A phenylalanine lies on a strand of this target, an EF-hand domain-containing protein from a Deltaproteobacteria bacterium, offering a flat, oily ring to the starting nanobody. Nothing here has been measured: every structure and every effect on binding is a prediction.

Target sequence: MSIIDLTNMAMEDTFEATILPKGEEAKLRLINIVTGTDKNNEAYMMPFFESVDDPYCKEFGDYLPLPNSDMSPKKLNDSKNRINSFLAAFDIDGSKEIVIEEVRGNEGWAILGIGTDQSDQPVNKISRYSSGQ

Starting nanobody: EVQLVESGGGVVQPGGSLRLSCAASGSDDSISAMAWYRQAPGKQRELVALILRRGYTYSADSVKGRFTISRVNAKDTVYLQMNSLRPEDTALYYCYMFYFTPEYPDDYWGQGTLVTVSS

Computed backbone of the complex, before any changes:
């Protein structure tokens, strides 16, 4: 007999990481910031986030090129604006050296979008950080 | 105390494949993120690929489509499958892991495993 019977095993009762809805504001917790340089030796930082309210939400990150003197005026301005919004949203003082270990766990709000990871699976992304007022 | 043990480095011809592995020992909790960095002689250490606990992944543009990061069986073990290797992939490859918890030191680095791609 060539039968596989899974009818008694509740095959649909599984846990998968959730994706928060596009366009909604979500409360996030900053879990780490990693830094690096791209193929052109230009520095960046990547903050990573989890949802404060949904423990099953898939973690995700943002990609923030750091300002440098080789950037075009528009790229430099966009870099600064997004970084300032991130810092303000997560109550991080950018007027002094940022100690990553001291800002882990900070909470903030952002409007989320949906993108894809390298396996073409959905993942949240930051559309914009919520700057408060 | 968490210790990272890397393996899988070696010498390979261009177009070849290698699989790196890294395991954390001494860990009591799930690690929040696992990553591979590399450093070629005379260059800065660069992030190659990163994977978060629930499957978020990132890969540098230079390796996208050729390298795949994975975690197997939700253990504190990370793999880097490296395909279509090129001479510019020659570097010392470091395992990196971090916990998200205020009770632990947050970042751990391996000692590195050498990958040499040469004809």
């Amino acid at each position: 007999m060539s039968i596989i019977d899974l009818t008694n095993m509740a095959m649909e009762d599984t846990f998968e990481a959730t994706i928060l809805p596009k366009g909604e504001e979500a409360k996030l917790r900053l879990i780490n910031i990693v830094t690096g340089t791209d193929k052109n030796n230009e520095a960046y930082m990547m903050p990573f986030f989890e949802s404060v309210d949904d423990p099953y939400c898939k973690e995700f990150g943002d990609y923030l090129p750091l300002p440098n003197s080789d950037m075009s005026p528009k790229k430099l301005n966009d870099s600064k604006n997004r970084i300032n919004s991130f810092l303000a949203a997560f109550d991080i003082d950018g007027s002094k050296e940022i100690v990553i270990e001291e800002v882990r766990g900070n909470e903030g709000w952002a409007i989320l979008g949906i993108g894809t990871d390298q396996s073409d699976q959905p993942v949240n992304k930051i559309s914009r950080y919520s700057s408060g007022q | 105390e968490v210790q990272l043990v890397e393996s899988g480095g070696g010498v390979v011809q261009p177009g070849g494949s290698l699989r790196l592995s890294c395991a954390a020992s001494g860990s009591d909790d799930s690690i929040s993120a696992m990553a591979w960095y590399r450093q070629a002689p005379g260059k800065q250490r660069e992030l190659v690929a990163l994977i978060l606990r629930r499957g978020y992944t990132y890969s540098a543009d230079s390796v996208k489509g050729r390298f795949t990061i994975s975690r197997v069986n939700a253990k504190d073990t990370v793999y880097l499958q490296m395909n279509s290797l090129r001479p510019e992939d020659t570097a010392l490859y470091y395992c990196y892991m971090f916990y998200f918890t205020p009770e632990y030191p947050d970042d751990y680095w391996g000692q590195g495993t050498l990958v040499t791609v040469s004809s």

Numbering runs sequentially along each chain, with no antibody scheme. The phenylalanine is the target's F48, and the nanobody covers it with L50, L52 and Y56 from CDR2. The nanobody's R53 and R54 form salt bridges with the target's E59, while CDR3 reaches the target's I31, N32 and R104. Each candidate mutates the nanobody and is compared with the working design, the best one so far.

The first candidate, Y58H, is predicted to bind more weakly than the starting design. The tyrosine rests against the target's M46, whereas the histidine variant cannot be placed on the target with confidence. A smaller, more polar ring may be a poorer companion for methionine, so Y58 stays.

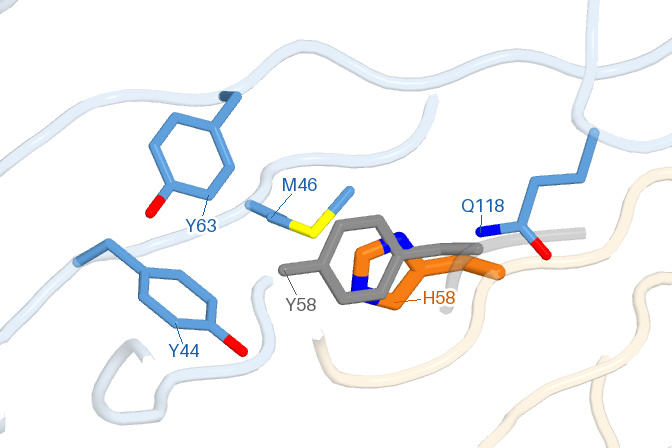
Y58H near the target's Y44, M46, Y63 and Q118, with the old side chain gray, the new one orange and target residues blue. Throughout, dashed lines are the polar contacts of just the one model drawn; the discussion ignores those that don't recur across predictions.

Computationally, the nanobody carrying R54S binds far less well. Besides its salt bridge, the arginine lies along the target's A17, K58 and E59 and hydrogen-bonds to the backbone of P55. With serine, no reliable pose emerges. It is probably too short to cover this stretch of loop, and the mutation is dropped.

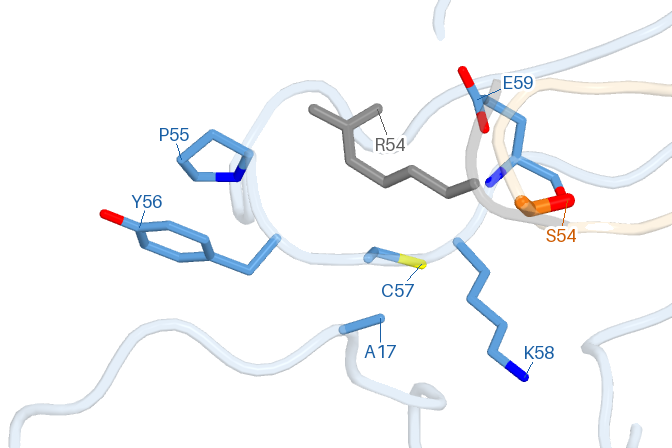
R54S beside the target's A17 and P55 through E59.

The predicted outcome of L52D with F98I is a large loss. The nanobody's L52 sits against the target's F48 and E59, and its F98 against the target's N32; the variant has no dependable pose. An aspartate between an aromatic ring and another acid looks costly, although F98I could share the blame. Neither is kept.

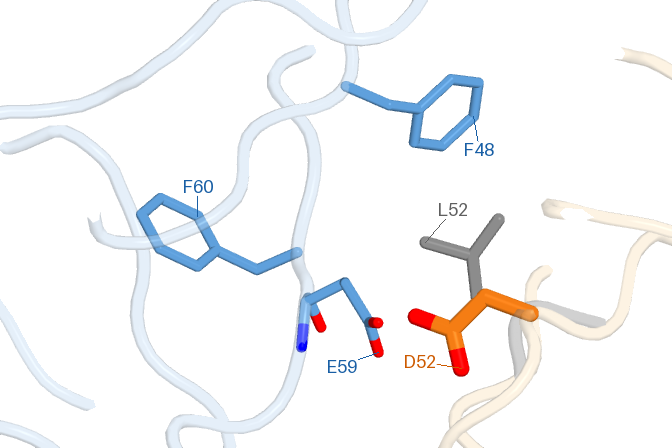
L52D with the target's F48, E59 and F60.

For D106R with D107W, predicted affinity falls sharply, and both are discarded. The two aspartates form salt bridges with the target's R104. The mutations remove those pairings and put a positive charge where the target already has one, which may explain why the model cannot settle on a complex.

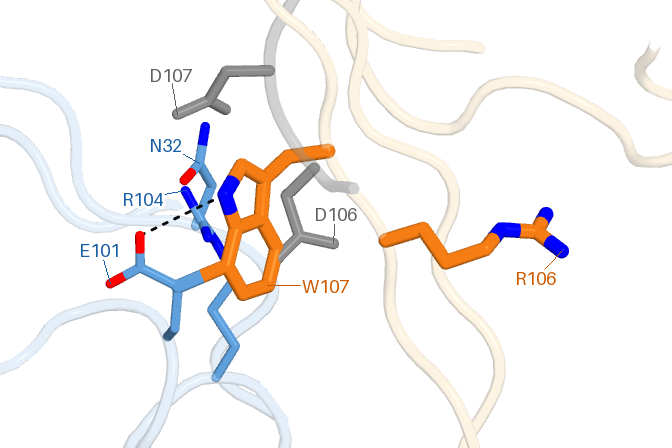
D106R and D107W near the target's N32, E101 and R104.

The F100R variant is expected to bind more strongly, and it becomes the working design. The phenylalanine touches the target's I31, R104 and G105, while the arginine keeps only I31. The nanobody's T57 also loses its hold on the target's Q118. These contacts do not explain the gain, though later models pair R100 with the target's E50.

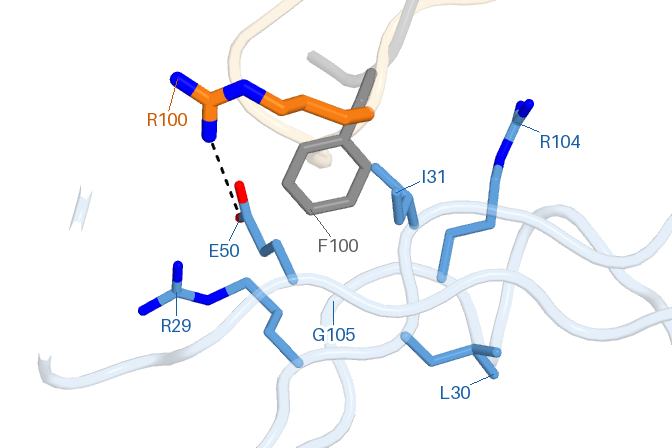
F100R among the target's R29, I31, E50, R104 and G105.

In the calculations, Y58R binds much less favorably than the working design and is set aside. The tyrosine's contact with the target's M46 gives way to an uncertain pose. As with histidine, the likely trouble is a more polar side chain against a greasy surface, this time with a full charge.

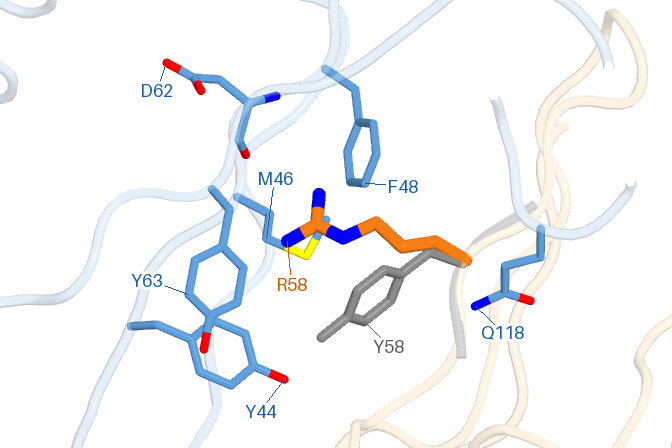
Y58R near the target's Y44, M46, F48 and Q118.

Combining A33M with R54F brings a predicted improvement, and both go forward. In CDR1, alanine makes no lasting contact, but methionine reaches the target's V34 and F48. At position 54, phenylalanine gives up the salt bridge to the target's E59 and the hydrogen bond to P55, keeps the backbone hydrogen bond to E59, and spreads over F15, A17, Y56, K58 and E59. The nanobody's L50 now also meets the target's V34, and its F98 the target's R104. More buried nonpolar surface plausibly outweighs the lost polar bonds, but the credit cannot be divided between the mutations.

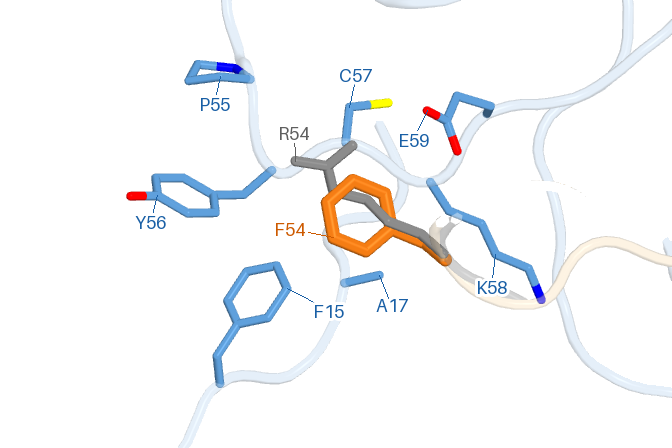
R54F against the target's F15, A17 and P55 through E59.

Predicted affinity rises with Y58F and F98L, which both join the working design. Without its hydroxyl, the ring at 58 contacts the target's Y44 and Q118 as well as M46. Leucine at 98 keeps the phenylalanine's current partners, the target's I31, N32 and R104. Elsewhere, the nanobody's D61 gains contacts with the target's D38 and K39, its Y96 hydrogen-bonds to the target's R104, and its D107 no longer crowds the target's like-charged E101. The interface seems to settle more fully, though either mutation could be responsible.

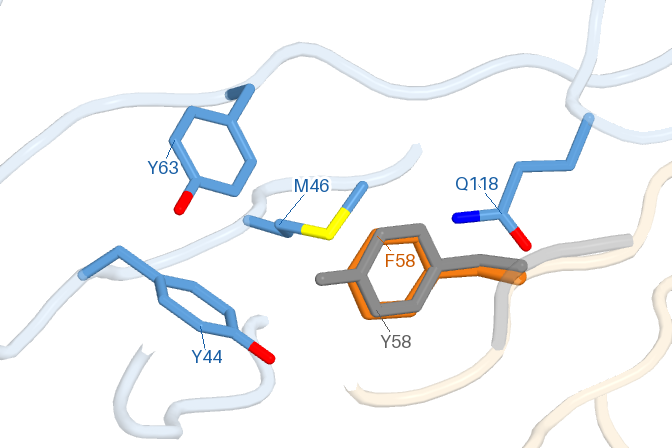
Y58F with the target's Y44, M46, Y63 and Q118.

The variant with L50E and L52K is expected to bind far more weakly, and it is not kept. Both leucines cover the target's F48, with L50 also on V34 and L52 on E59. Lysine might in principle pair with that glutamate, but no convincing complex forms. Burying two charges on a hydrophobic patch probably costs too much.

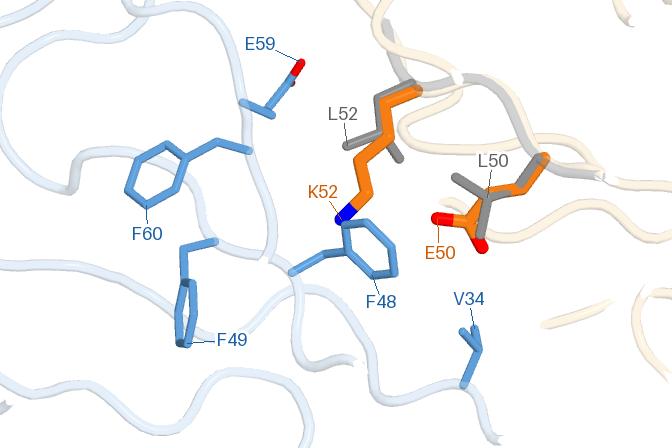
L50E and L52K near the target's V34, F48 and E59.

Computationally, R53S binds comparably to the working design, which retains its arginine. Serine replaces a salt bridge and a backbone hydrogen bond to the target's E59 with a side-chain hydrogen bond. Meanwhile the nanobody's R100 forms its own salt bridge to that glutamate and moves clear of the target's R29, which may make up the difference.

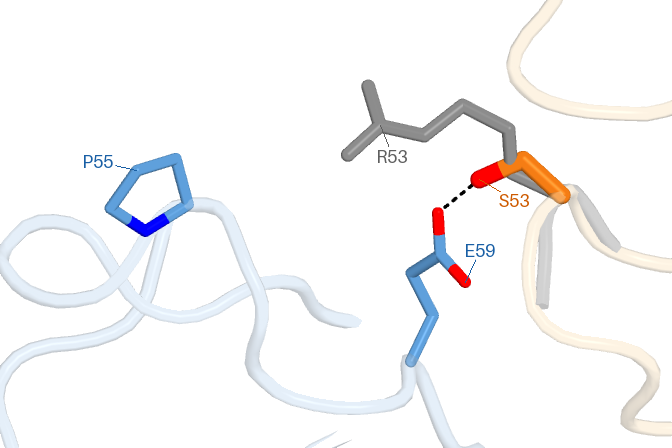
R53S beside the target's P55 and E59.

The modelled effect of Y56R on binding is a loss. The nanobody's tyrosine spans the target's F48, F60, D117 and V123, and arginine keeps only D117. Being next to an acid apparently does not repay the loss of three hydrophobic neighbors, so the tyrosine stays.

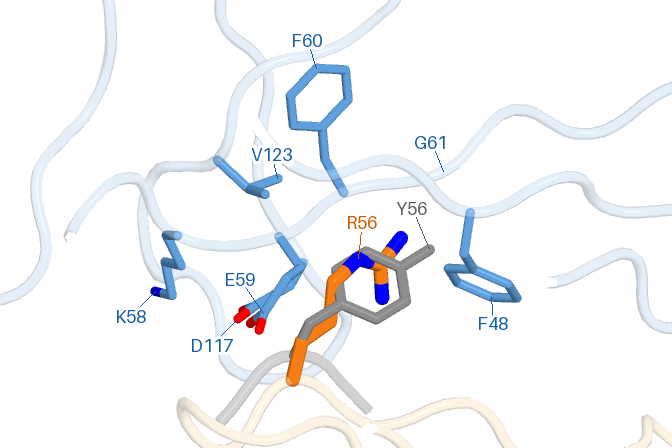
Y56R among the target's F48, F60, D117 and V123.

With P102K, predicted affinity goes up, and the lysine is carried forward. Neither side chain makes a persistent contact with the target, so the contacts offer no explanation. Replacing proline could alter the flexibility of CDR3, but that is a guess.

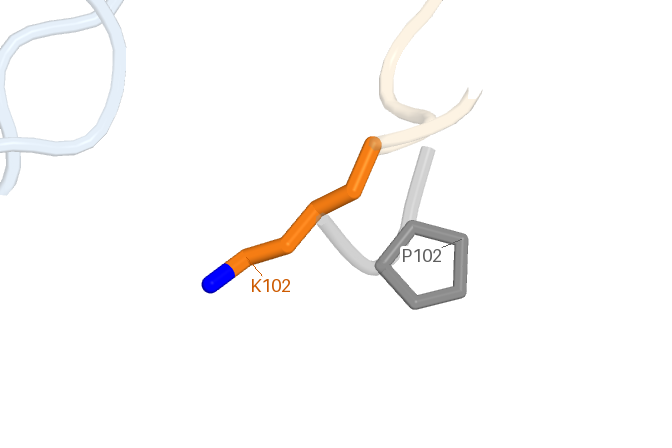
P102K on the nanobody, with no target residue close enough to draw.

The S59G variant is expected to bind on par with the working design and is not adopted. Serine and glycine both make a backbone hydrogen bond to the target's Q118. A main-chain bond can survive the removal of a side chain, which likely explains the tie.

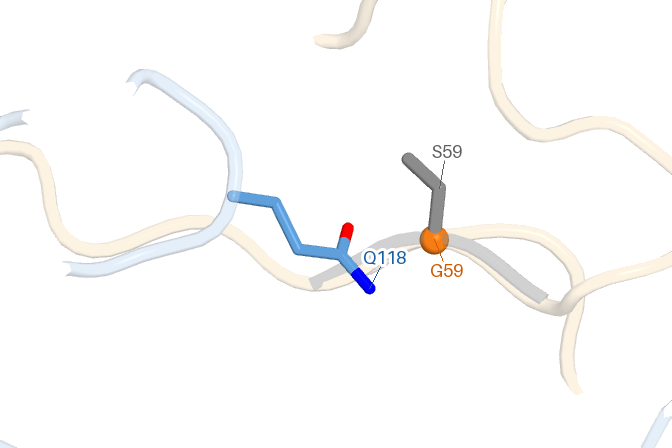
S59G next to the target's Q118.

In the model, R100K binds about as well as the working design, so arginine remains. Each side chain forms a salt bridge with the target's E50 while sitting near its like-charged R29. A long, positive side chain seems to be enough here, whichever group carries the charge.

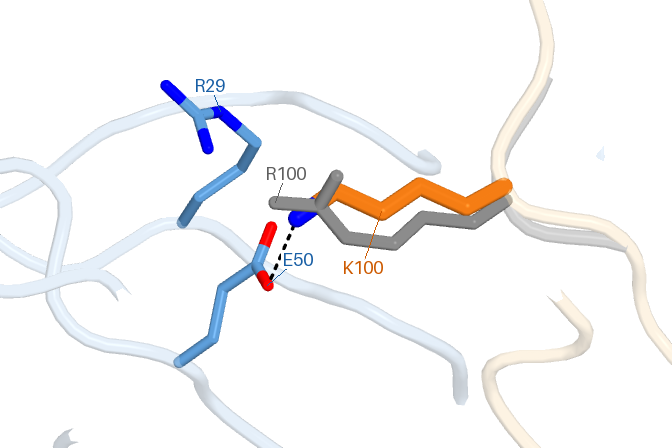
R100K with the target's R29 and E50.

The predicted result of S59N is no real change, and serine stays. Asparagine preserves the backbone hydrogen bond to the target's Q118 and adds one from its side chain. A new hydrogen bond often just replaces one with water, which may be why this one earns nothing.

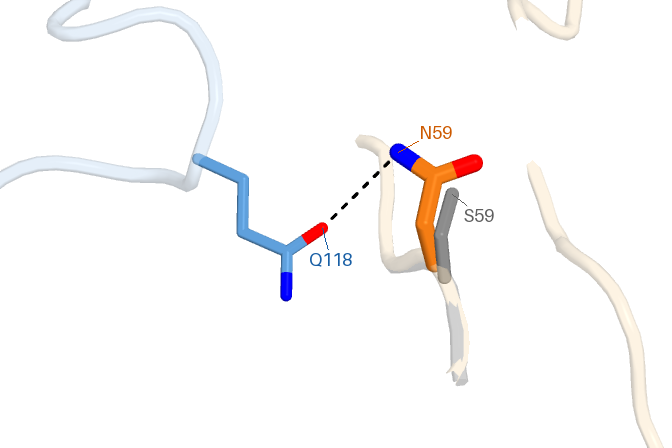
S59N next to the target's Q118.

For M33I with L52W, computed affinity drops steeply, and both are rejected. The nanobody's M33 lies across the target's N32, V34 and F48, and its L52 shares F48. The variant cannot be positioned reliably. Both replacements are hydrophobic, so shape is the likelier problem: isoleucine branches near the backbone, and tryptophan is much bulkier than leucine.

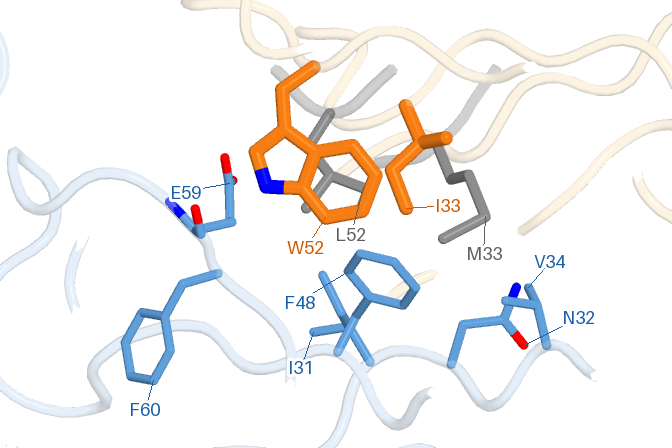
M33I and L52W near the target's I31, N32, V34, F48 and E59.

The F54H variant is predicted to bind much like the working design, which keeps phenylalanine. Histidine holds on to the target's F15, A17, K58 and E59, lets go of Y56 and C57, and adds hydrogen bonds to E59. The neighboring nanobody residue R53 loses some of its contacts with the target's E50 and E59. Taken with the arginine and serine results, this suggests that position 54 needs enough bulk to cover the loop but tolerates polarity.

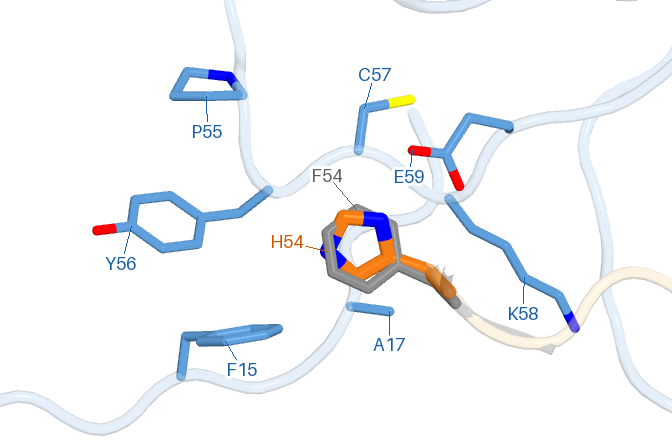
F54H against the target's F15, A17 and P55 through E59.

Computationally, the nanobody carrying L52W and F58L binds less favorably, and neither is kept. Tryptophan adds the target's I31 and N32 to the leucine's contacts, but the nanobody's M33 loses the target's N32 and F48, and its R53 loses the salt bridge to the target's E50. Leucine at 58 keeps the target's M46 and Q118 but no longer reaches Y44. Crowding at one position and underfilling at the other may both contribute.

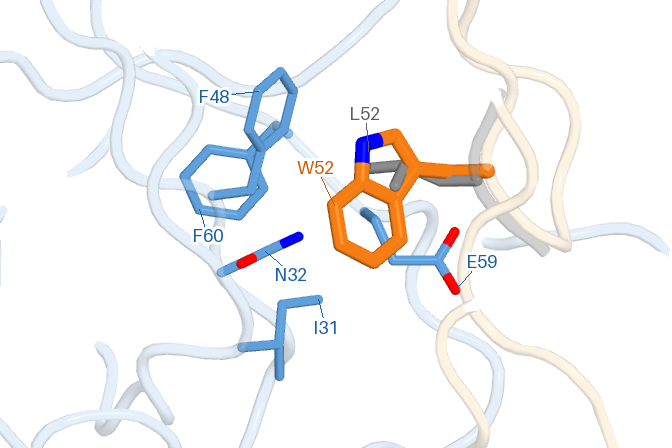
L52W among the target's I31, N32, F48, E59 and F60.

The best design overall carries A33M, R54F, Y58F, F98L, F100R and P102K. It is predicted to bind far better than the starting nanobody, with a confidently modelled interface.

Final nanobody: EVQLVESGGGVVQPGGSLRLSCAASGSDDSISMMAWYRQAPGKQRELVALILRFGYTFSADSVKGRFTISRVNAKDTVYLQMNSLRPEDTALYYCYMLYRTKEYPDDYWGQGTLVTVSS

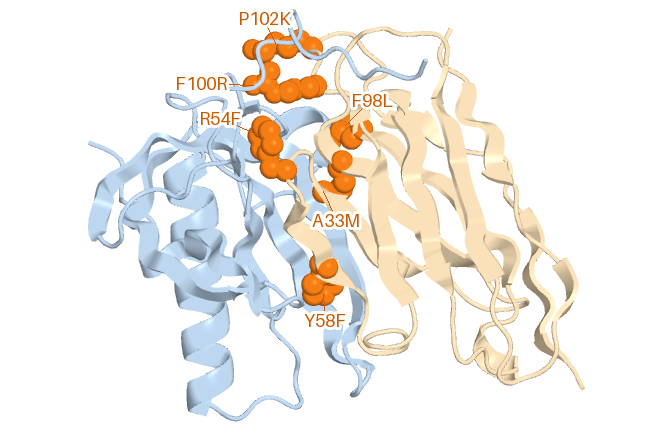
The whole final complex, with the target pale blue, the nanobody pale orange and the side chains that differ from the start as orange spheres.

For this target, the predictions favor a well-fitted hydrophobic center. The nanobody's M33, L50 and L52 cover the target's F48 and nearby V34, and an aromatic ring at nanobody position 56 extends that cover to the target's F60 and V123. Position 58 does best with phenylalanine against the target's Y44 and M46, and leucine at 98 sits well on the target's I31 and N32, although those two arrived together. Position 54 needs a sizable side chain along the target's F15, A17, K58 and E59, where phenylalanine and histidine serve about equally.

Around that center, the predictions favor arginine or lysine at nanobody position 100, near the target's E50, and keeping the acids at 106 and 107 opposite the target's R104. Lysine at 102 helps for reasons the contacts leave open, while positions 53 and 59 tolerate the substitutions tried. The models argue against charges on the F48 and M46 patches, a tiny side chain at 54 and a reversed charge facing R104. Extra bulk at 52 also looks unwise, though it was only tried alongside other mutations.